Mutations in a minibinder designed against bacteriohemerythrin

The target is bacteriohemerythrin from Geobacteraceae.

Target sequence: MPLCTWNSSYNLDVGIMDEHHRRLVELLNAAYDAIQLNDTHGMARIVAELLEYASYHFGTETGLMRQCAYPSQEAHQEQHSYFFRHISDLQSRLHAREPLHNLEIVIFLKEWLMQHILVTDRELAAHLAGDIPPAQGGTPPGRRSDFPSSHDAP

Starting binder sequence: MTFKERLSLGLELIRQEGSALAARVLRLVFDLMDAIKAGQGDAEYERQMPKYKSPLTRRRIEFMFELLKEYYRRKRARKEAGLPPDDQ

The two are predicted to dock like this:
Amino acid sequence: MPLCTWNSSYNLDVGIMDEHHRRLVELLNAAYDAIQLNDTHGMARIVAELLEYASYHFGTETGLMRQCAYPSQEAHQEQHSYFFRHISDLQSRLHAREPLHNLEIVIFLKEWLMQHILVTDRELAAHLAGDIPPAQGGTPPGRRSDFPSSHDAP
Amino acid sequence: MTFKERLSLGLELIRQEGSALAARVLRLVFDLMDAIKAGQGDAEYERQMPKYKSPLTRRRIEFMFELLKEYYRRKRARKEAGLPPDDQ
């Protein structure tokens, strides 16, 4: 049984964000399975994959926030920075021969990802859908406009 | 020892008694975390504990539940004080 079962409440209806979030949840569930199997090498590999994909995902969100001048961009990016600082600390303890407690990793990932997906990114998705009109005096094309595309991300 | 290190030790001790038991207790830990965040921790604990018969297993689960409650109490207090997250 997976730790987090994907359901419709996870959908933000921003295709690229939903795609990235599904992958992040898959990696979280894989880390949970690695604990159950006591698979220390598998755990290390899964964390590395998750960090790489999270970096990609956060880069995408930064591009989206810049293109729409998202008012809460700095606070949103601070959550991204906190994620990497904490994971870097956990990996550093492994390199210093401190015991790596796989449960600590999965607890952090679950709590951080669920808060990020269900609350922080939902706020961004609502802004992208045009729930908050732009202050620029121009009316963008519809609240469902395709801006920005991944090609337009800086 | 940090909260998470103490929790991990508790699960390792249970794993030494059996992998099936350890898998059930691991799931229980995450269910209790969700319940505590929803204000339903004690109710969920009382609902789950009849499934565990061994006095030693029950004491270890009780210890982990108290750790979880203190962890979330501390996190909530830091957030209300405007402090950055502290996963110690």

None of these binders has been made or assayed, and all structures and effects on binding are predictions.

Round 1. The binder mutations S8D and Y72E together are predicted to be very harmful to the starting design. S8 originally grazes target L103 and E104, while Y72 lies against target E111 and hydrogen-bonds to it. The variant has no reliable bound structure. Both new carboxylates would sit near target glutamates, so repulsion is plausible at either site.

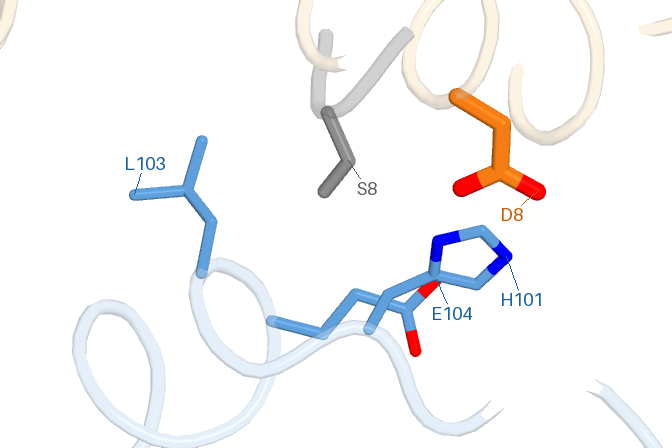
S8D overlaid on the earlier pose, with the old side chain in gray, the new one in orange and target H101, L103 and E104 in blue. Dashes in these pictures mark polar contacts in a single prediction; the description keeps to bonds found in a majority of the models.

Round 2. Combining R27V with Y71Q gives a much poorer predicted binder. R27, on helix 2, contacts target M1 and hydrogen-bonds to the backbone of target P2, whereas Y71 only brushes target E111. The variant cannot be placed with confidence. Valine's side chain cannot supply that hydrogen bond, a possible cause, although Y71Q may contribute.

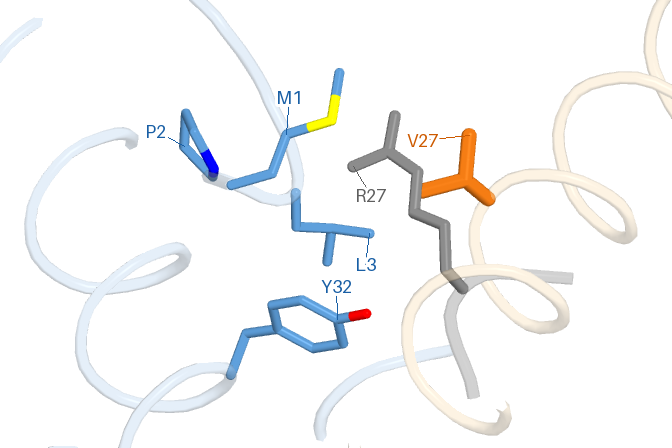
R27V with target M1, P2, L3 and Y32.

Round 3. S8M with L26M is predicted to be harmless but no improvement, so the starting design remains the incumbent. M8 reaches target L100 and L103, and M26 adds target L103 to the leucine's contacts with Y32 and I35. Binder K4 loses target I107, which may offset these gains, while binder E5 moves away from the like-charged target E104.

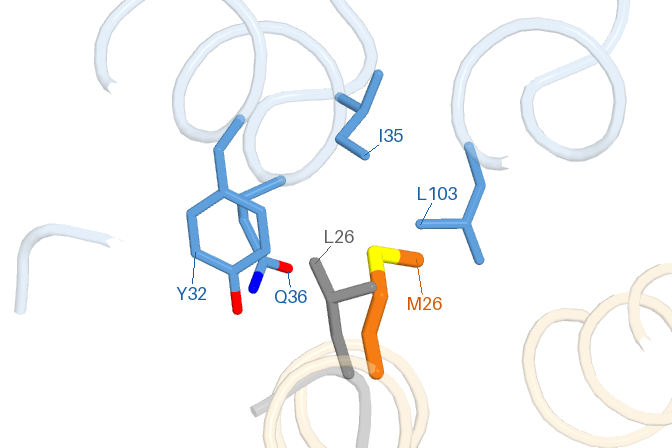
L26M with target Y32, I35, Q36 and L103.

Round 4. The pair K4R and F30Y comes out far behind in the prediction. In the incumbent, K4 rests on target E104 and I107, and F30 sits among target L3, Y32, L103, V106, I107 and K110. No dependable complex emerges. Arginine preserves the charge, so the added hydroxyl in largely nonpolar surroundings is the likelier problem, but this round cannot separate the two.

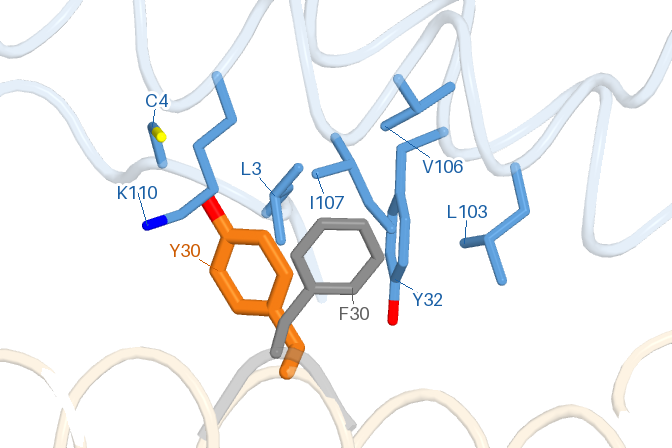
F30Y overlaid on the earlier pose, with target L3, C4, Y32, L103, V106, I107 and K110.

Round 5. L11S alone underperforms severely in silico. L11, on helix 1, lies against target L103, and with serine the binding arrangement becomes uncertain. A small polar side chain probably cannot cover that leucine, and may also weaken the binder's own packing.

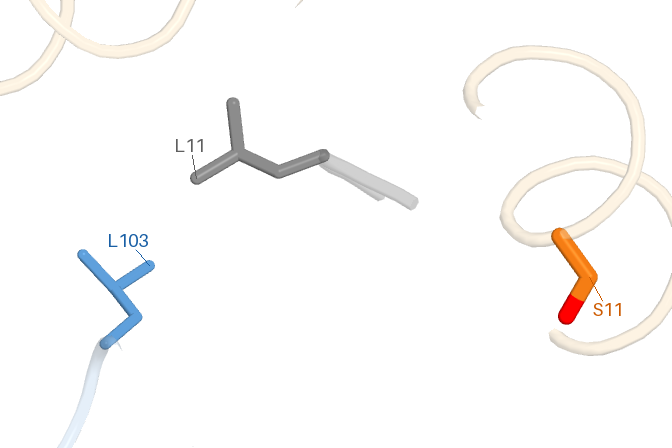
L11S overlaid on the earlier pose, with target L103.

Round 6. F30Y by itself is predicted to be very harmful. Where phenylalanine nestles between target L3, Y32 and the helix carrying L103 and I107, tyrosine yields no trustworthy fit. One hydroxyl thus suffices for a loss like that of round 4, presumably because the pocket lacks room or a hydrogen-bond partner for it.

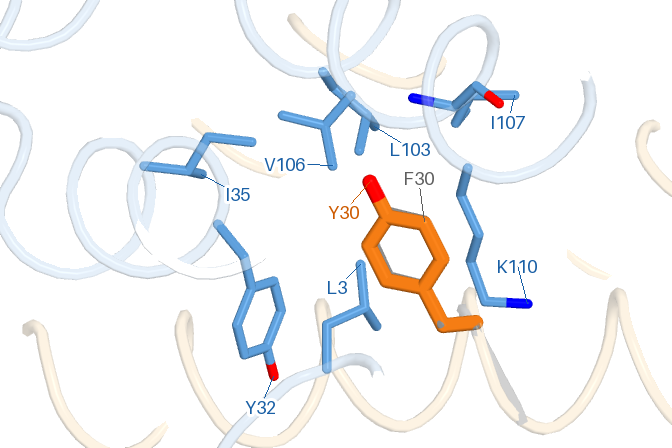
F30Y overlaid on the earlier pose, with target L3, Y32, I35, L103, V106, I107 and K110.

Round 7. Combining K4F with L68M gives a much better predicted binder, which becomes the incumbent. F4 touches the same target residues as the lysine, E104 and I107, and position 68 on helix 4 has no lasting target contact before or after. The ring may bury I107 more effectively and methionine may adjust the binder's interior, but neither effect is isolated.

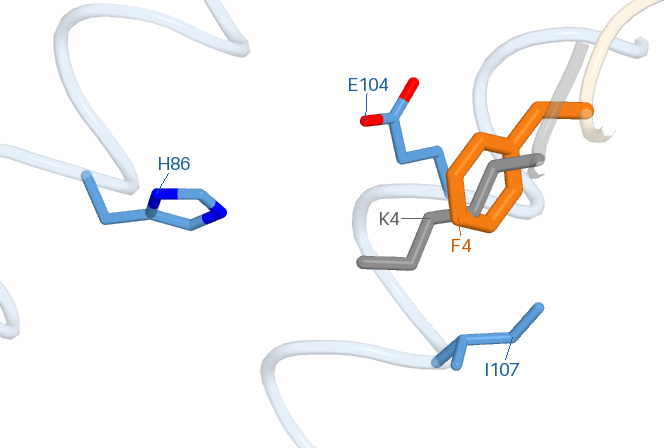
K4F with target H86, E104 and I107.

Round 8. F4Y with M33A underperforms the incumbent in silico. The binder shifts, and Y4 leaves target I107 to form hydrogen bonds with target H101 and E104. A33 loses the methionine's contact with I107, and binder F30 loses target K110. Binder L7, R15 and Y71 find new contacts, but these apparently do not compensate for reduced cover over I107.

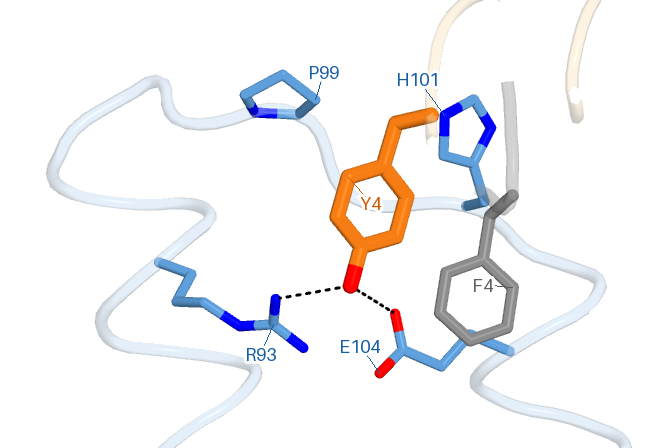
F4Y with target R93, P99, H101 and E104, the old binder overlaid on the new pose.

Round 9. E12F comes out level in the prediction and is not kept. The helix 1 glutamate leans on target L100, whereas the phenylalanine hardly reaches it. Extra hydrophobic surface seems to offer little unless it settles against the target.

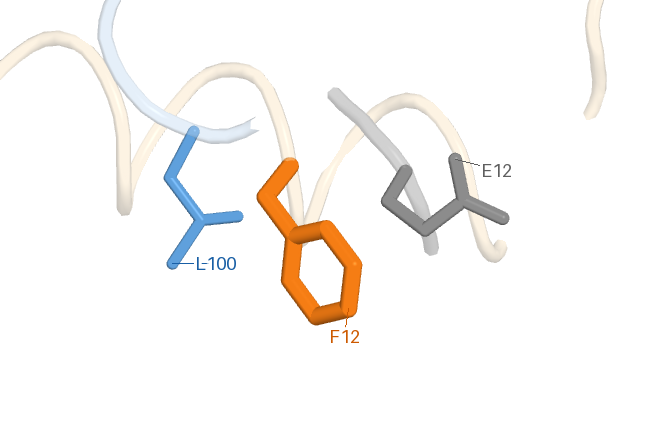
E12F with target L100.

Round 10. With F30Q, the design falls far behind in the prediction. No convincing complex is modelled once the ring leaves its pocket around target L3, Y32 and V106. Like tyrosine, glutamine brings a polar group to a site that appears to need hydrocarbon, and it also gives up the flat aromatic face.

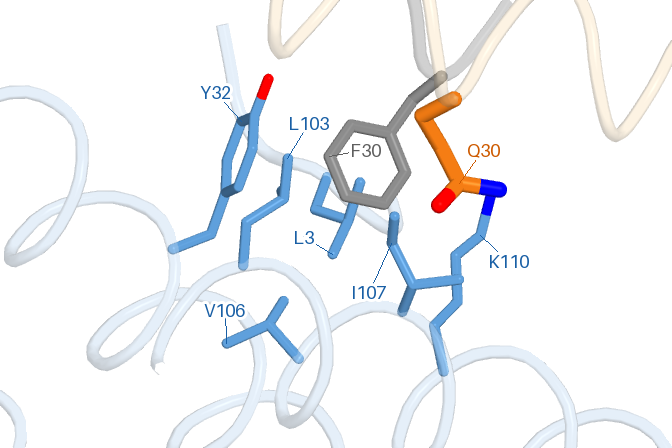
F30Q with target L3, Y32, L103, V106, I107 and K110.

Round 11. F4Y paired with L26S is predicted to be harmful. Y4 keeps target I107 and exchanges E104 for H86, F108 and E111. L26 had covered target Y32, I35 and Q36, but serine only skims that area and loses I35. This lost packing is a likely cause, despite gains such as a salt bridge from binder E5 to target R93.

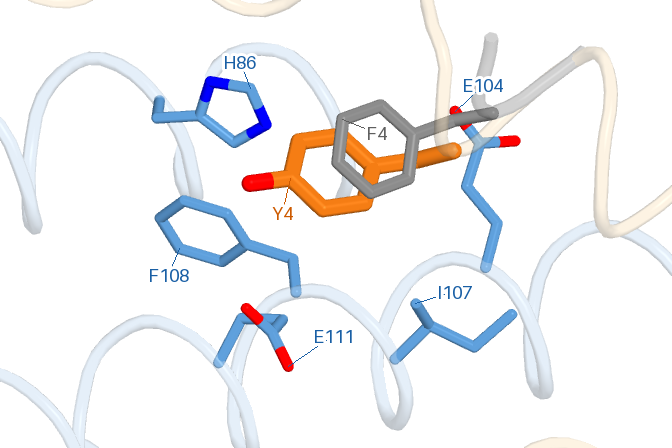
F4Y with target H86, E104, I107, F108 and E111, the old binder overlaid on the new pose.

Round 12. The variant carrying F4K and S19D is a poorer predicted binder. K4 still meets target E104 and I107, and position 19 makes no persistent contact in either form. Because M68 is retained, the decline suggests that F4 contributed in round 7, though an indirect cost from S19D remains possible.

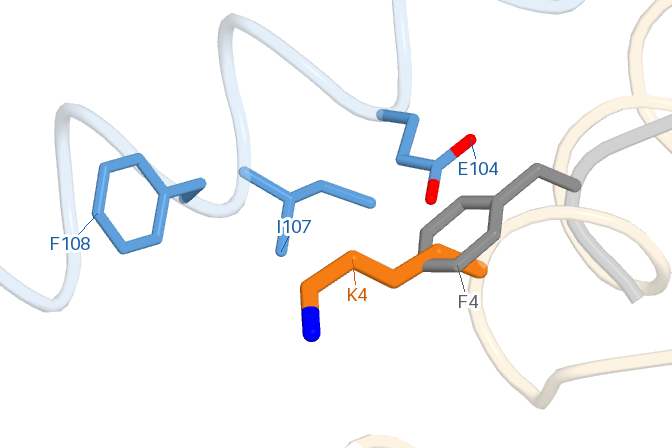
F4K with target E104, I107 and F108.

Round 13. Together, S8L and F30L underperform by a wide margin in silico. L8 gains target L103 but gives up the serine's hydrogen bond to the backbone of target L100. L30 retains target L3, Y32 and I107 while losing L103, V106 and K110. Since a bulky residue at position 8 was tolerated in round 3, an underfilled pocket at position 30 is the more probable explanation.

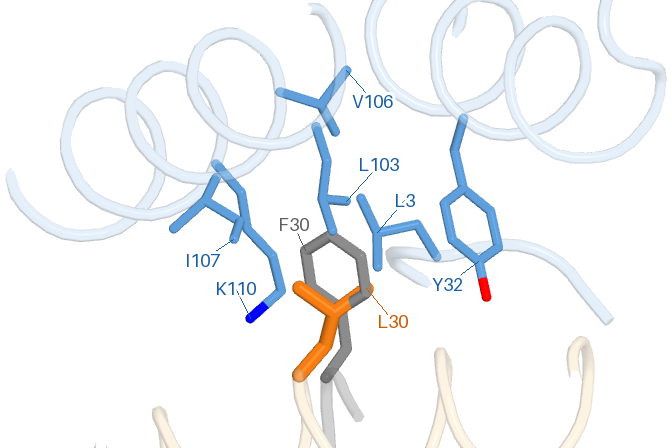
F30L with target L3, Y32, L103, V106, I107 and K110.

Round 14. F4Y with A43E is predicted to be harmless, without displacing the incumbent. Y4 preserves the contacts with target E104 and I107, and position 43 on helix 3 stays out of the interface. Tyrosine therefore seems acceptable here, which points toward M33A and L26S as the liabilities in rounds 8 and 11.

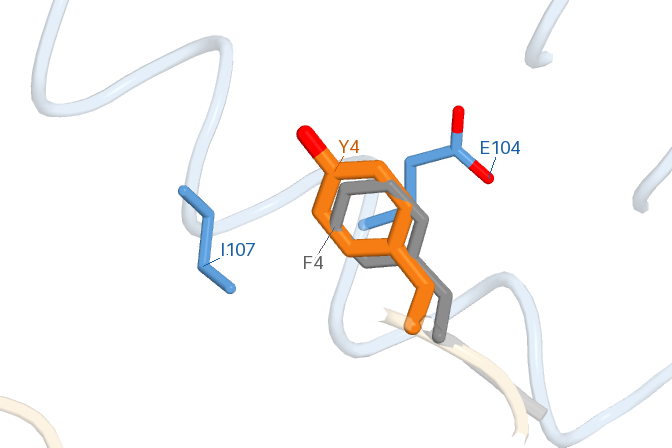
F4Y with target E104 and I107.

Round 15. F4H and F63A come out about even with the incumbent in the prediction and are dropped. H4 holds target I107 and trades E104 for F108, while position 63 has no stable target contact either way. Binder M33 loses I107, but binder E5 gains a salt bridge to target R93. Position 4 appears to accept several kinds of ring.

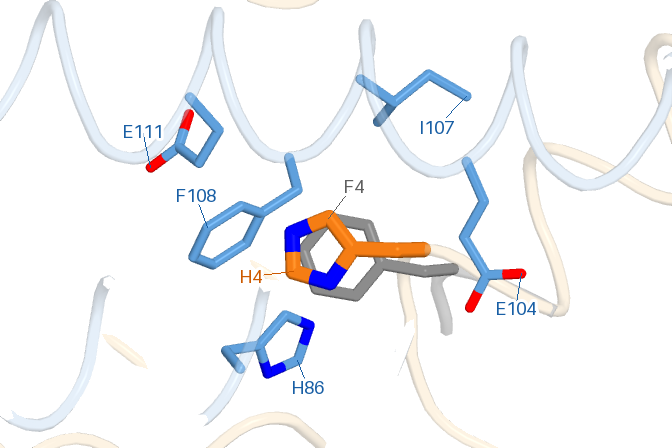
F4H with target H86, E104, I107, F108 and E111, the old binder overlaid on the new pose.

Round 16. D87L, in the binder's C-terminal loop, is predicted to be helpful and is carried forward. The aspartate hydrogen-bonded to target H86 but sat close to the acidic target E104. Leucine instead rests on target Y82. Binder F4 also gains target E111, and binder E5 pairs with target R93. Relief of repulsion and new nonpolar contact plausibly outweigh the lost hydrogen bond.

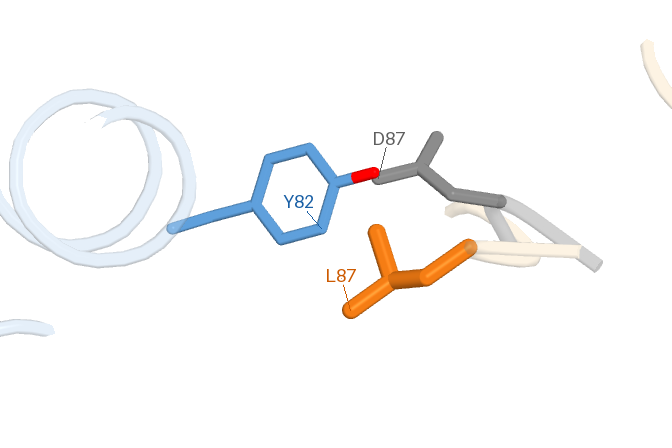
D87L with target Y82, the old binder overlaid on the new pose.

Round 17. A22F with P85D outperforms the incumbent in silico, and both mutations are kept. F22, on helix 2, reaches target I35 and Q36, which alanine did not engage, while loop position 85 has no consistent contact before or after. The binder shifts, bringing its L7 onto target L103, S8 onto target L100, and R15 into a hydrogen bond with the backbone of target I35. Binder F4 loses target F108 and E111, and the E5 salt bridge opens. The new ring is the likelier contributor, although it is never tried alone.

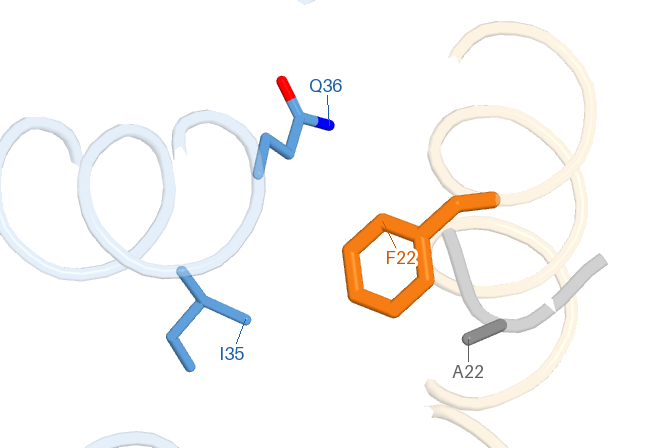
A22F with target I35 and Q36.

The best design overall carries K4F, A22F, L68M, P85D and D87L. It is a far better predicted binder than the start, and its interface is modelled with confidence.

Final binder sequence: MTFFERLSLGLELIRQEGSALFARVLRLVFDLMDAIKAGQGDAEYERQMPKYKSPLTRRRIEFMFELMKEYYRRKRARKEAGLPDDLQ

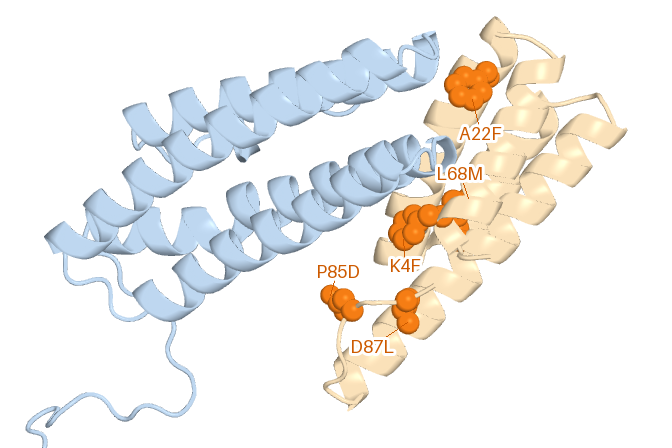
The final complex, with the target in pale blue, the binder in pale orange and side chains that differ from the start as orange spheres.

Against this target, the predictions favor close nonpolar packing by helices 1 and 2. They are most selective at binder position 30, where phenylalanine fills the pocket formed by target L3, Y32, L103, V106, I107 and K110. They also favor leucine at position 11 against target L103. Evidence from paired mutations supports an aromatic ring at position 4 and methionine at 33 over target I107, together with leucine or methionine at 26 and phenylalanine at 22 around target I35. At position 87, leucine is preferred to aspartate, although it has no lasting contact in the final model.

Polar contacts surround this center. Binder R15, S8 and R27 hydrogen-bond to the target backbone, D34 pairs with target K110, and K37, Y72 and K75 engage target E111, though none is probed alone. The predictions argue against polar or smaller side chains at position 30, against shortening the hydrophobic residues at 11 and probably 26 and 33, and, more tentatively, against adding acidic groups near target E104 and E111.